The site on this DUF4304 domain-containing protein, from an unclassified Flavobacterium, posed a problem of mixed chemistry. Aromatic and aliphatic side chains lay among charged ones, so a 73-residue helical minibinder had to cover greasy surface while accommodating the charges beside it. Structures and binding outcomes alike were computed with a model, and none was measured.

Target sequence: MDYKMTPEEELAKIQNVFGSFFMRHGFKLKSAGLQEIIFENNYSELLFDFDNFGMRFGYMAPPVIIYIDKASSTRYAIMSLVEHFHEVDFQLLFDDLWKTKGFGYYETWHNMIEEYLEAIISDSSFSWVNEFSLRK

Starting binder: SKKEIIKRALKKIRKMAKRRKKRLGEPLSPEVLGINAMFFRQLLRAEGIDFSKEEVRKGLEEVVKIVEEVYNE

Initially, binder helix 1 ran along the target helix carrying Q91 and D95. Helix 2 reached across the target's aromatics and strands, and helix 3 met the loop around target F53 and F57. Each step made substitutions in the incumbent, the best binder up to that point, and was judged against it.

The first step, R20K/L33D, seemed to diminish predicted affinity severely and was dropped. Binder R20, in helix 1, had formed a salt bridge with target D95, while L33, in helix 2, had rested against target Y59. The variant could not be placed reliably. Trading leucine for a charge beside an aromatic ring was plausibly the harsher change, but the two were not separated.

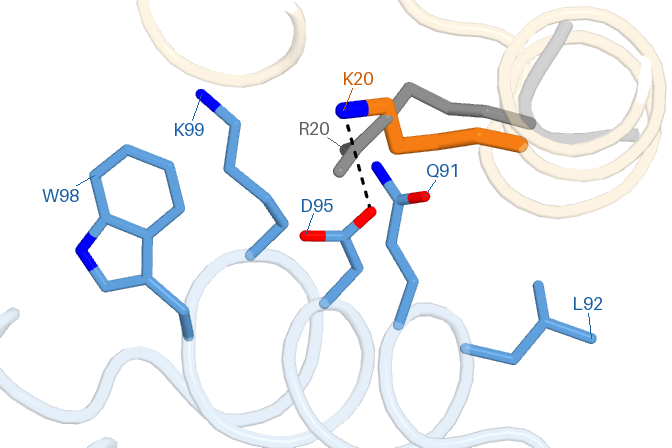
R20K near target Q91, D95 and K99, with the old side chain gray, the new one orange and target residues blue. Dashes in these pictures mark polar contacts in a single prediction; the text follows the consensus of the predictions, so the two can differ.

With R41N/R45K applied to helix 2, predicted binding was reduced, and the starting design stayed. Both arginines had paired with target D49. Lysine kept that pairing and added target D51, but gave up target E36, while asparagine made only nonpolar contacts. The binder also shifted, and its R23 lost target D95, so the cost may have been spread across the interface.

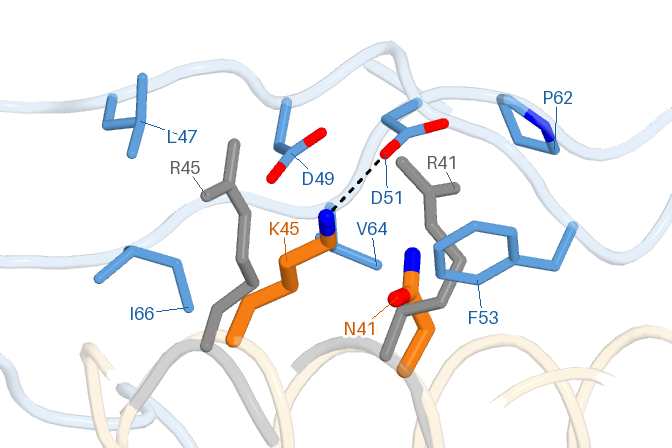
R41N/R45K near target D49, D51, F53 and V64.

When L43D went into helix 2, predicted affinity rose, making this the incumbent. Leucine had leaned on target M79, whereas aspartate only grazed target A77. Elsewhere, binder I35 reached target Y105, and binder E47 made a backbone hydrogen bond with target R75. The aspartate's own contacts did not explain the gain; perhaps it let the helix settle differently.

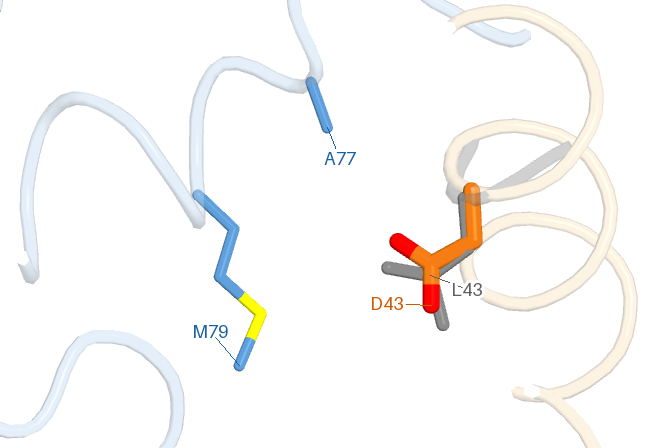
L43D beside target A77 and M79.

After P27K/R45I, computed affinity improved, and both substitutions were carried forward. Binder position 27, in a loop, had no lasting target contact either way. R45 had bridged to target E36 and D49 but also sat near the positive target R75. Isoleucine instead nestled against target V64, I66 and A77. A nonpolar side chain probably suited that patch and relieved repulsion, although P27K may have contributed.

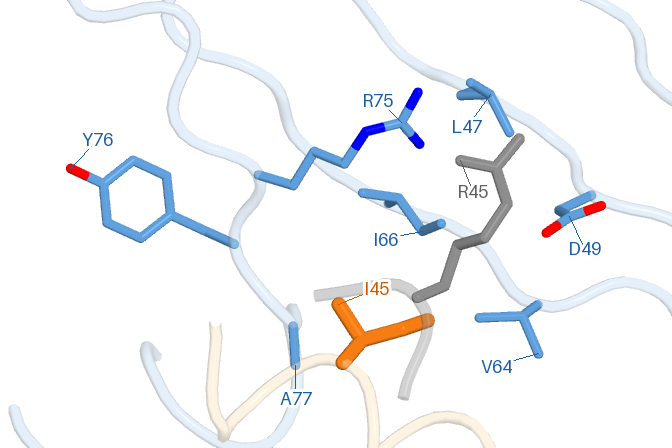
R45I among target D49, V64, I66, R75 and A77.

If M16F was introduced into helix 1, binding was predicted to weaken sharply, so methionine stayed. Both side chains lay against target Q91, and the contacts offered no clear explanation. A rigid ring may have fitted there less easily than a flexible chain.

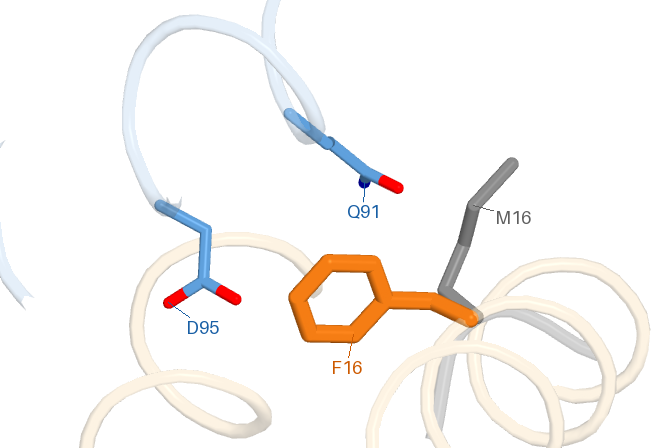
M16F near target Q91 and D95.

Within the binder, R41E/K53E did not appreciably alter predicted affinity and was not kept. Glutamate at 41 replaced the salt bridge to target D49 with a like-charge approach to target D49 and D51, yet still touched target V64. Binder position 53, in helix 3, only skimmed the target before and after. Tolerance of this charge reversal suggested that the salt bridge contributed little.

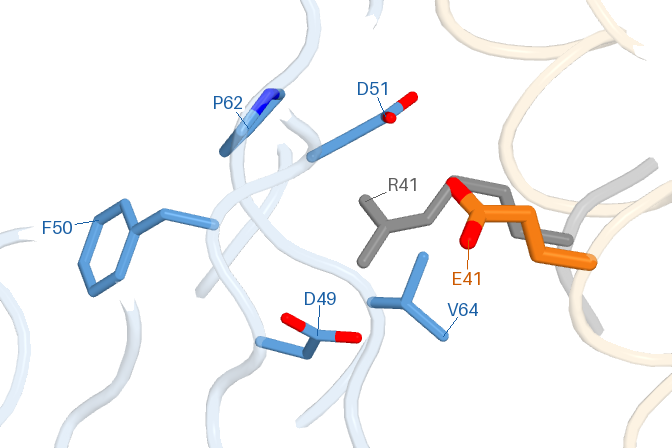
R41E near target D49, D51 and V64.

A9K/G34A seemed to enhance predicted affinity and became the incumbent. Binder position 9, in helix 1, stayed clear of the target. In helix 2, G34 had only brushed the target loop from Y59 to P62, and alanine now set a methyl group against Y59. Alanine also favors a helix more than glycine does. Either effect could have helped, though A9K's share was unknown.

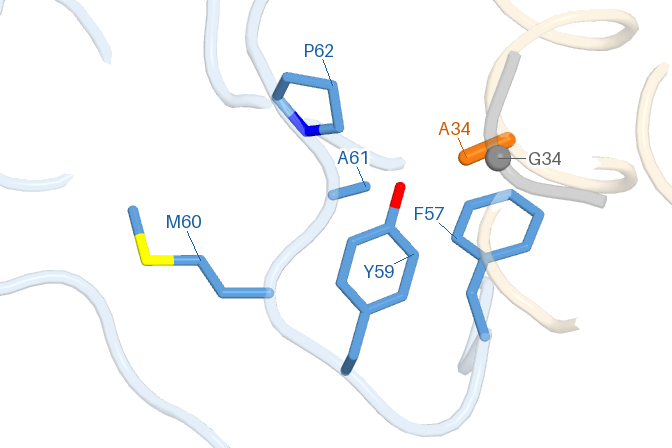
G34A beside target Y59, M60, A61 and P62.

With E31T/F39Y applied to helix 2, modelled binding was greatly reduced, and the pair was discarded. Binder E31 had touched target Y59, hydrogen-bonded to W98 and paired with K99. The shorter, neutral threonine retained only a nonpolar contact with W98. Binder F39 had sat among target M79, F90, Q91 and F94, and tyrosine gained a hydrogen bond to D95 but lost M79. That new bond apparently could not offset the losses.

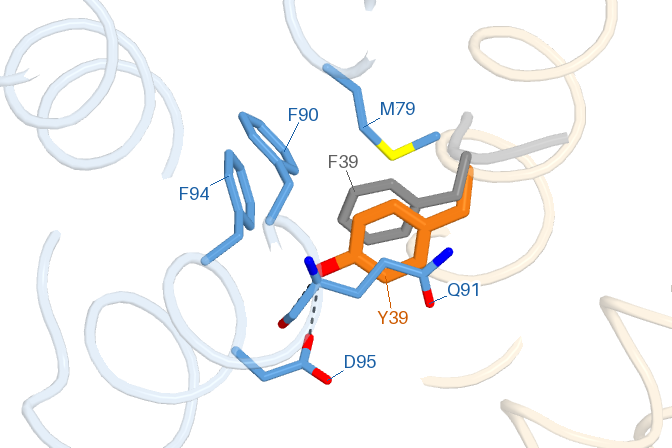
F39Y among target M79, F90, Q91, F94 and D95.

When A37V/D43E went into helix 2, predicted affinity held, and the incumbent stood. Valine met target F57 just as alanine had, while glutamate reached target M79 more fully than aspartate. These positions appeared to accept a little extra bulk without rewarding it.

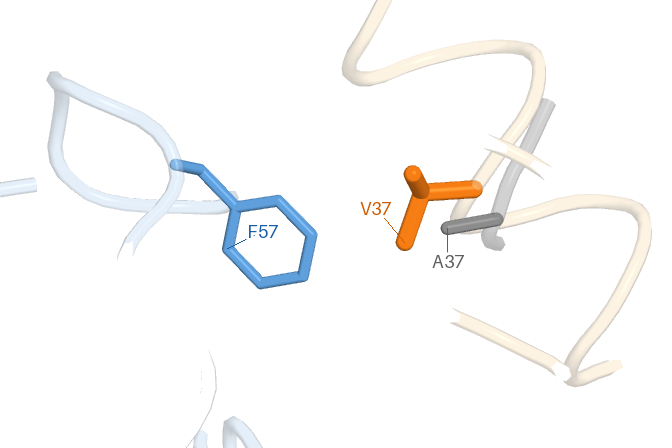
A37V beside target F57.

After M16F/I45Y, computed affinity was far lower, and neither was retained. Phenylalanine again met target Q91. Tyrosine at 45 hydrogen-bonded to target D49 and kept I66, but left the Y76 and A77 that isoleucine had covered. Since M16F had already fared badly alone, this step said little about the tyrosine.

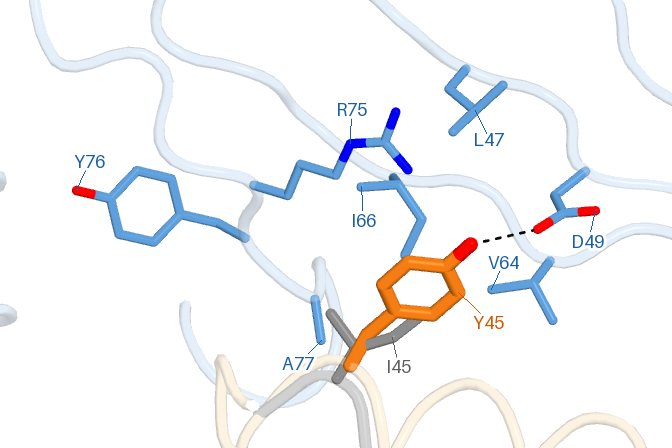
I45Y near target D49, I66, Y76 and A77.

If L24T/V64L was introduced, binding was expected to weaken greatly, so the incumbent remained. Binder L24, in helix 1, had lain across target D95 and K99, and threonine lost both. In helix 3, binder position 64 swapped target M55 for F57. Binder R20 also lost its hydrogen bond to target Q91. Even charged side chains offer carbon atoms to cover, so shortening L24 may have loosened helix 1, though V64L could have been responsible too.

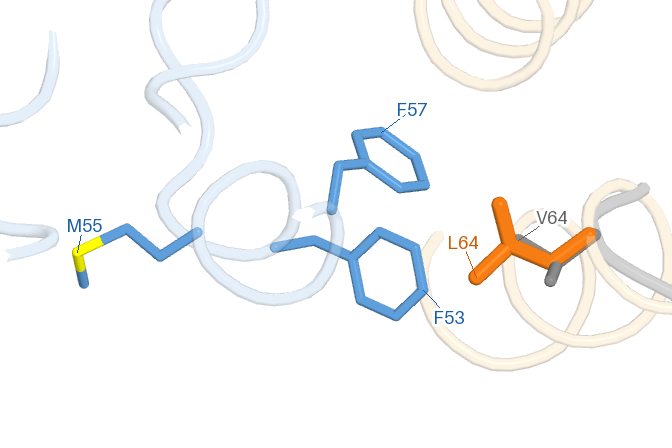
Binder V64L near target F53, M55 and F57.

Within the binder, D43L/I45R decreased predicted affinity heavily and was rejected. These reversions restored the leucine's contact with target M79 and the arginine's salt bridges to target E36 and D49. They also returned a positive charge to the vicinity of target R75 and gave up position 45's hold on target Y76 and A77. As in the earlier steps, added salt bridges did not guarantee a better prediction.

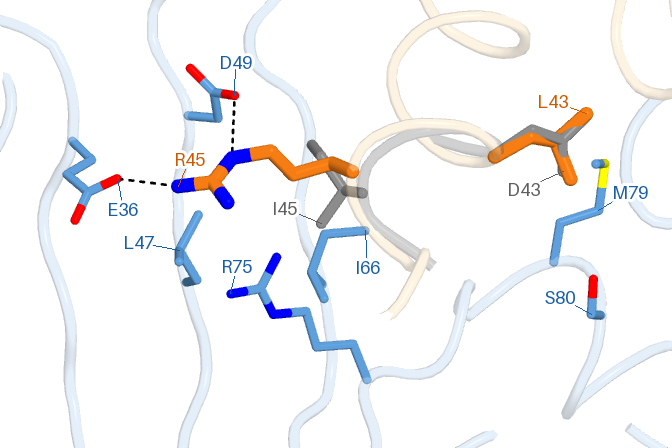
D43L/I45R near target E36, D49, R75 and M79, with the old binder laid onto the new pose.

R19K/L60M seemed to diminish predicted affinity and was set aside. In helix 1, lysine preserved the salt bridge to target D89. In helix 3, methionine touched target F53 and M55, as leucine had. With the partners unchanged, the contacts left this loss unexplained.

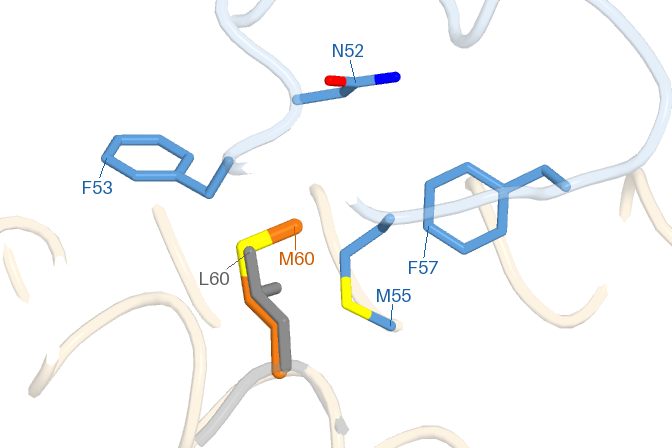
L60M beside target F53, M55 and F57.

With E31I/F39E applied, predicted binding was drastically reduced, and the incumbent stayed. Isoleucine at 31 lost its hold on the target altogether, including W98 and K99. Glutamate at 39 left the aromatic pocket and merely grazed target M79. The binder moved, and its R19 lost target D89. Removing charge from a polar site while bringing it to a greasy one was probably a mismatch on both sides.

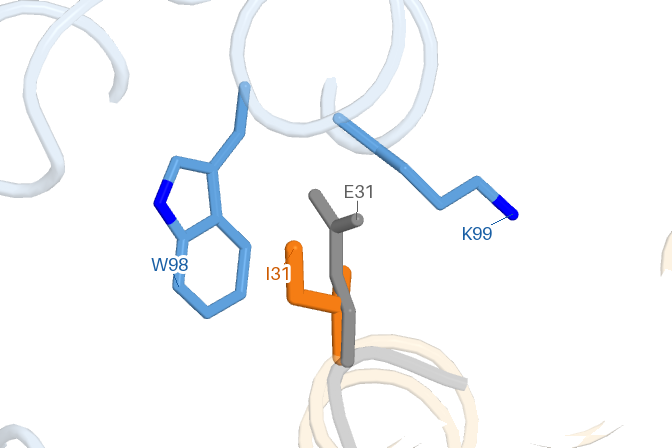
E31I near target W98 and K99, with the old binder laid onto the new pose.

When R23L/L60A went in, computed affinity fell, and the pair was dropped. Binder R23, in helix 1, had rested against target L92, which leucine scarcely reached. Alanine at 60 kept target F53 but lost M55, and binder E61 lost M55 as well. Thinner coverage at either site could have accounted for the decline.

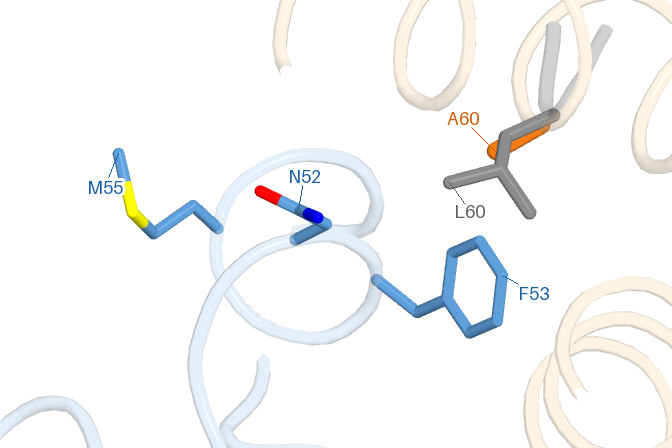
L60A beside target N52, F53 and M55.

After Q42V/L60V, predicted affinity was reduced, leaving the incumbent in place. Binder Q42, in helix 2, had hydrogen-bonded to the target backbone at I65, I78 and M79. Valine touched target V64 and M79 but had no amide to make such bonds, a likely cost. The valine at 60 also traded target F53 and M55 for F57, so the blame could not be assigned.

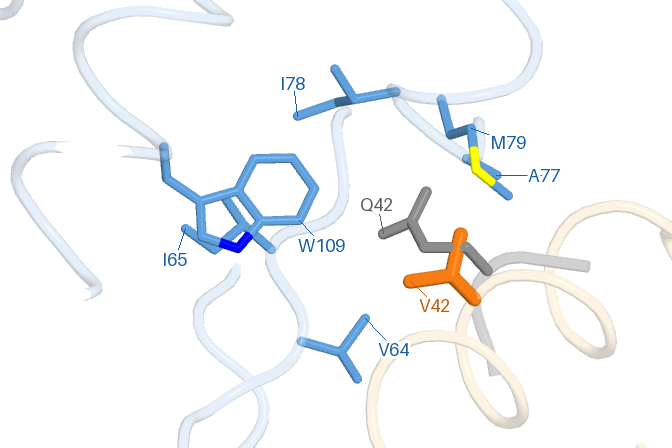
Q42V near target V64, I65, I78 and M79.

If R41M was introduced, binding was predicted to stay about the same, and arginine was retained. Methionine preserved the contacts with target F53 and V64, while shedding both the salt bridge to D49 and the like-charge approach to R75. Those effects may have cancelled. As with R41E, a positive charge here looked dispensable.

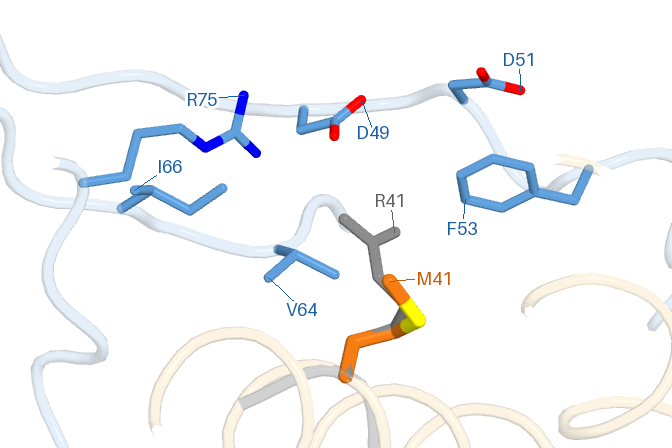
R41M among target D49, F53, V64 and R75.

Within the binder, I35V/E61N left modelled affinity essentially unaltered and was not adopted. In helix 2, valine still reached target F94, W98 and Y105, so that aromatic cluster apparently accepted a slightly smaller branched residue. In helix 3, asparagine loosened the contact with target M55 at no evident cost.

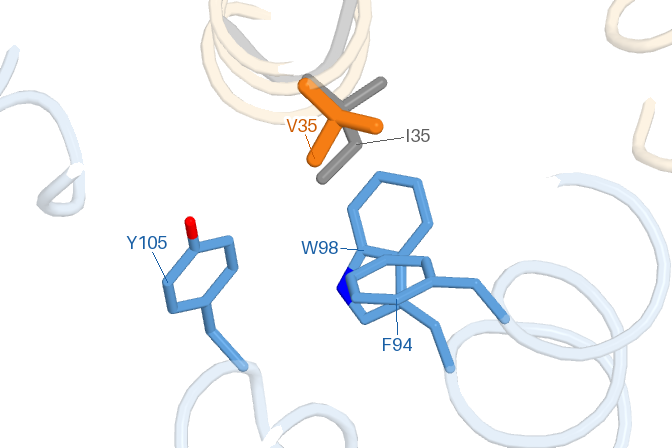
I35V against target F94, W98 and Y105.

E31L/K53L seemed to diminish predicted affinity severely and was discarded. The variant had no dependable placement on the target. Leucine could reproduce neither binder E31's polar bonds to target W98 and K99 nor binder K53's salt bridge to target D51. Suspicion fell mainly on E31L, because K53E had been tolerated in an earlier design and every variant lacking E31 fared badly, though always with another substitution present.

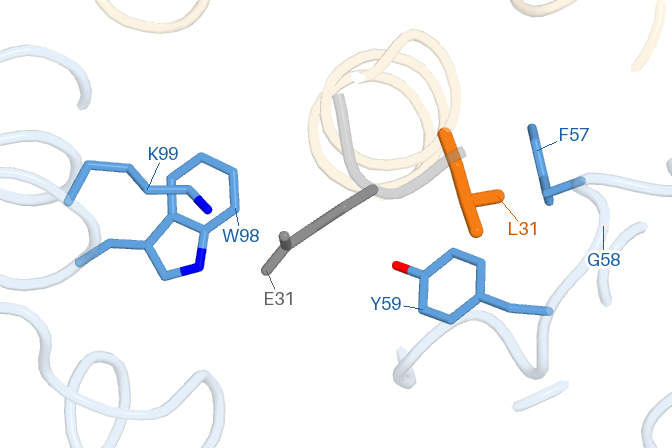
E31L near target Y59, W98 and K99, with the variant laid onto the earlier design's pose.

The best design overall carried A9K/P27K/G34A/L43D/R45I. It had a confidently modelled interface and was predicted to bind far better than the start.

Final binder: SKKEIIKRKLKKIRKMAKRRKKRLGEKLSPEVLAINAMFFRQDLIAEGIDFSKEEVRKGLEEVVKIVEEVYNE

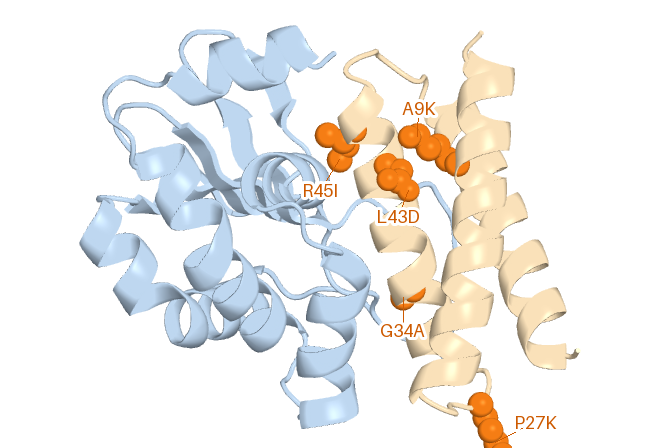
The final complex, with the target pale blue, the binder pale orange and side chains differing from the start shown as orange spheres.

For this target, the predictions favored an interface centered on binder helix 2. Its nonpolar positions were F39 against target M79, F90 and F94, isoleucine or valine at 35 against the aromatic cluster, alanine at 34 against target Y59, and isoleucine at 45 over target I66, Y76 and A77. M38 also met target F94, Y105 and W109, but was never varied. The favored polar residues were E31 for target W98 and K99, Q42 for the target backbone, and an acidic residue at 43. Position 41 was permissive.

On the flanking helices, the predictions favored keeping binder M16 against target Q91, R20 and L24 along target D95, and L60 against target F53 and M55. They disfavored phenylalanine at 16 and leucine at 43, the clearest lessons because each was compared through a single substitution. More tentatively, from paired substitutions, they argued against removing the carboxylate at 31, putting a charge at 33 or 39, shortening 24, 42 or 60, and restoring arginine at 45 for the sake of its salt bridges.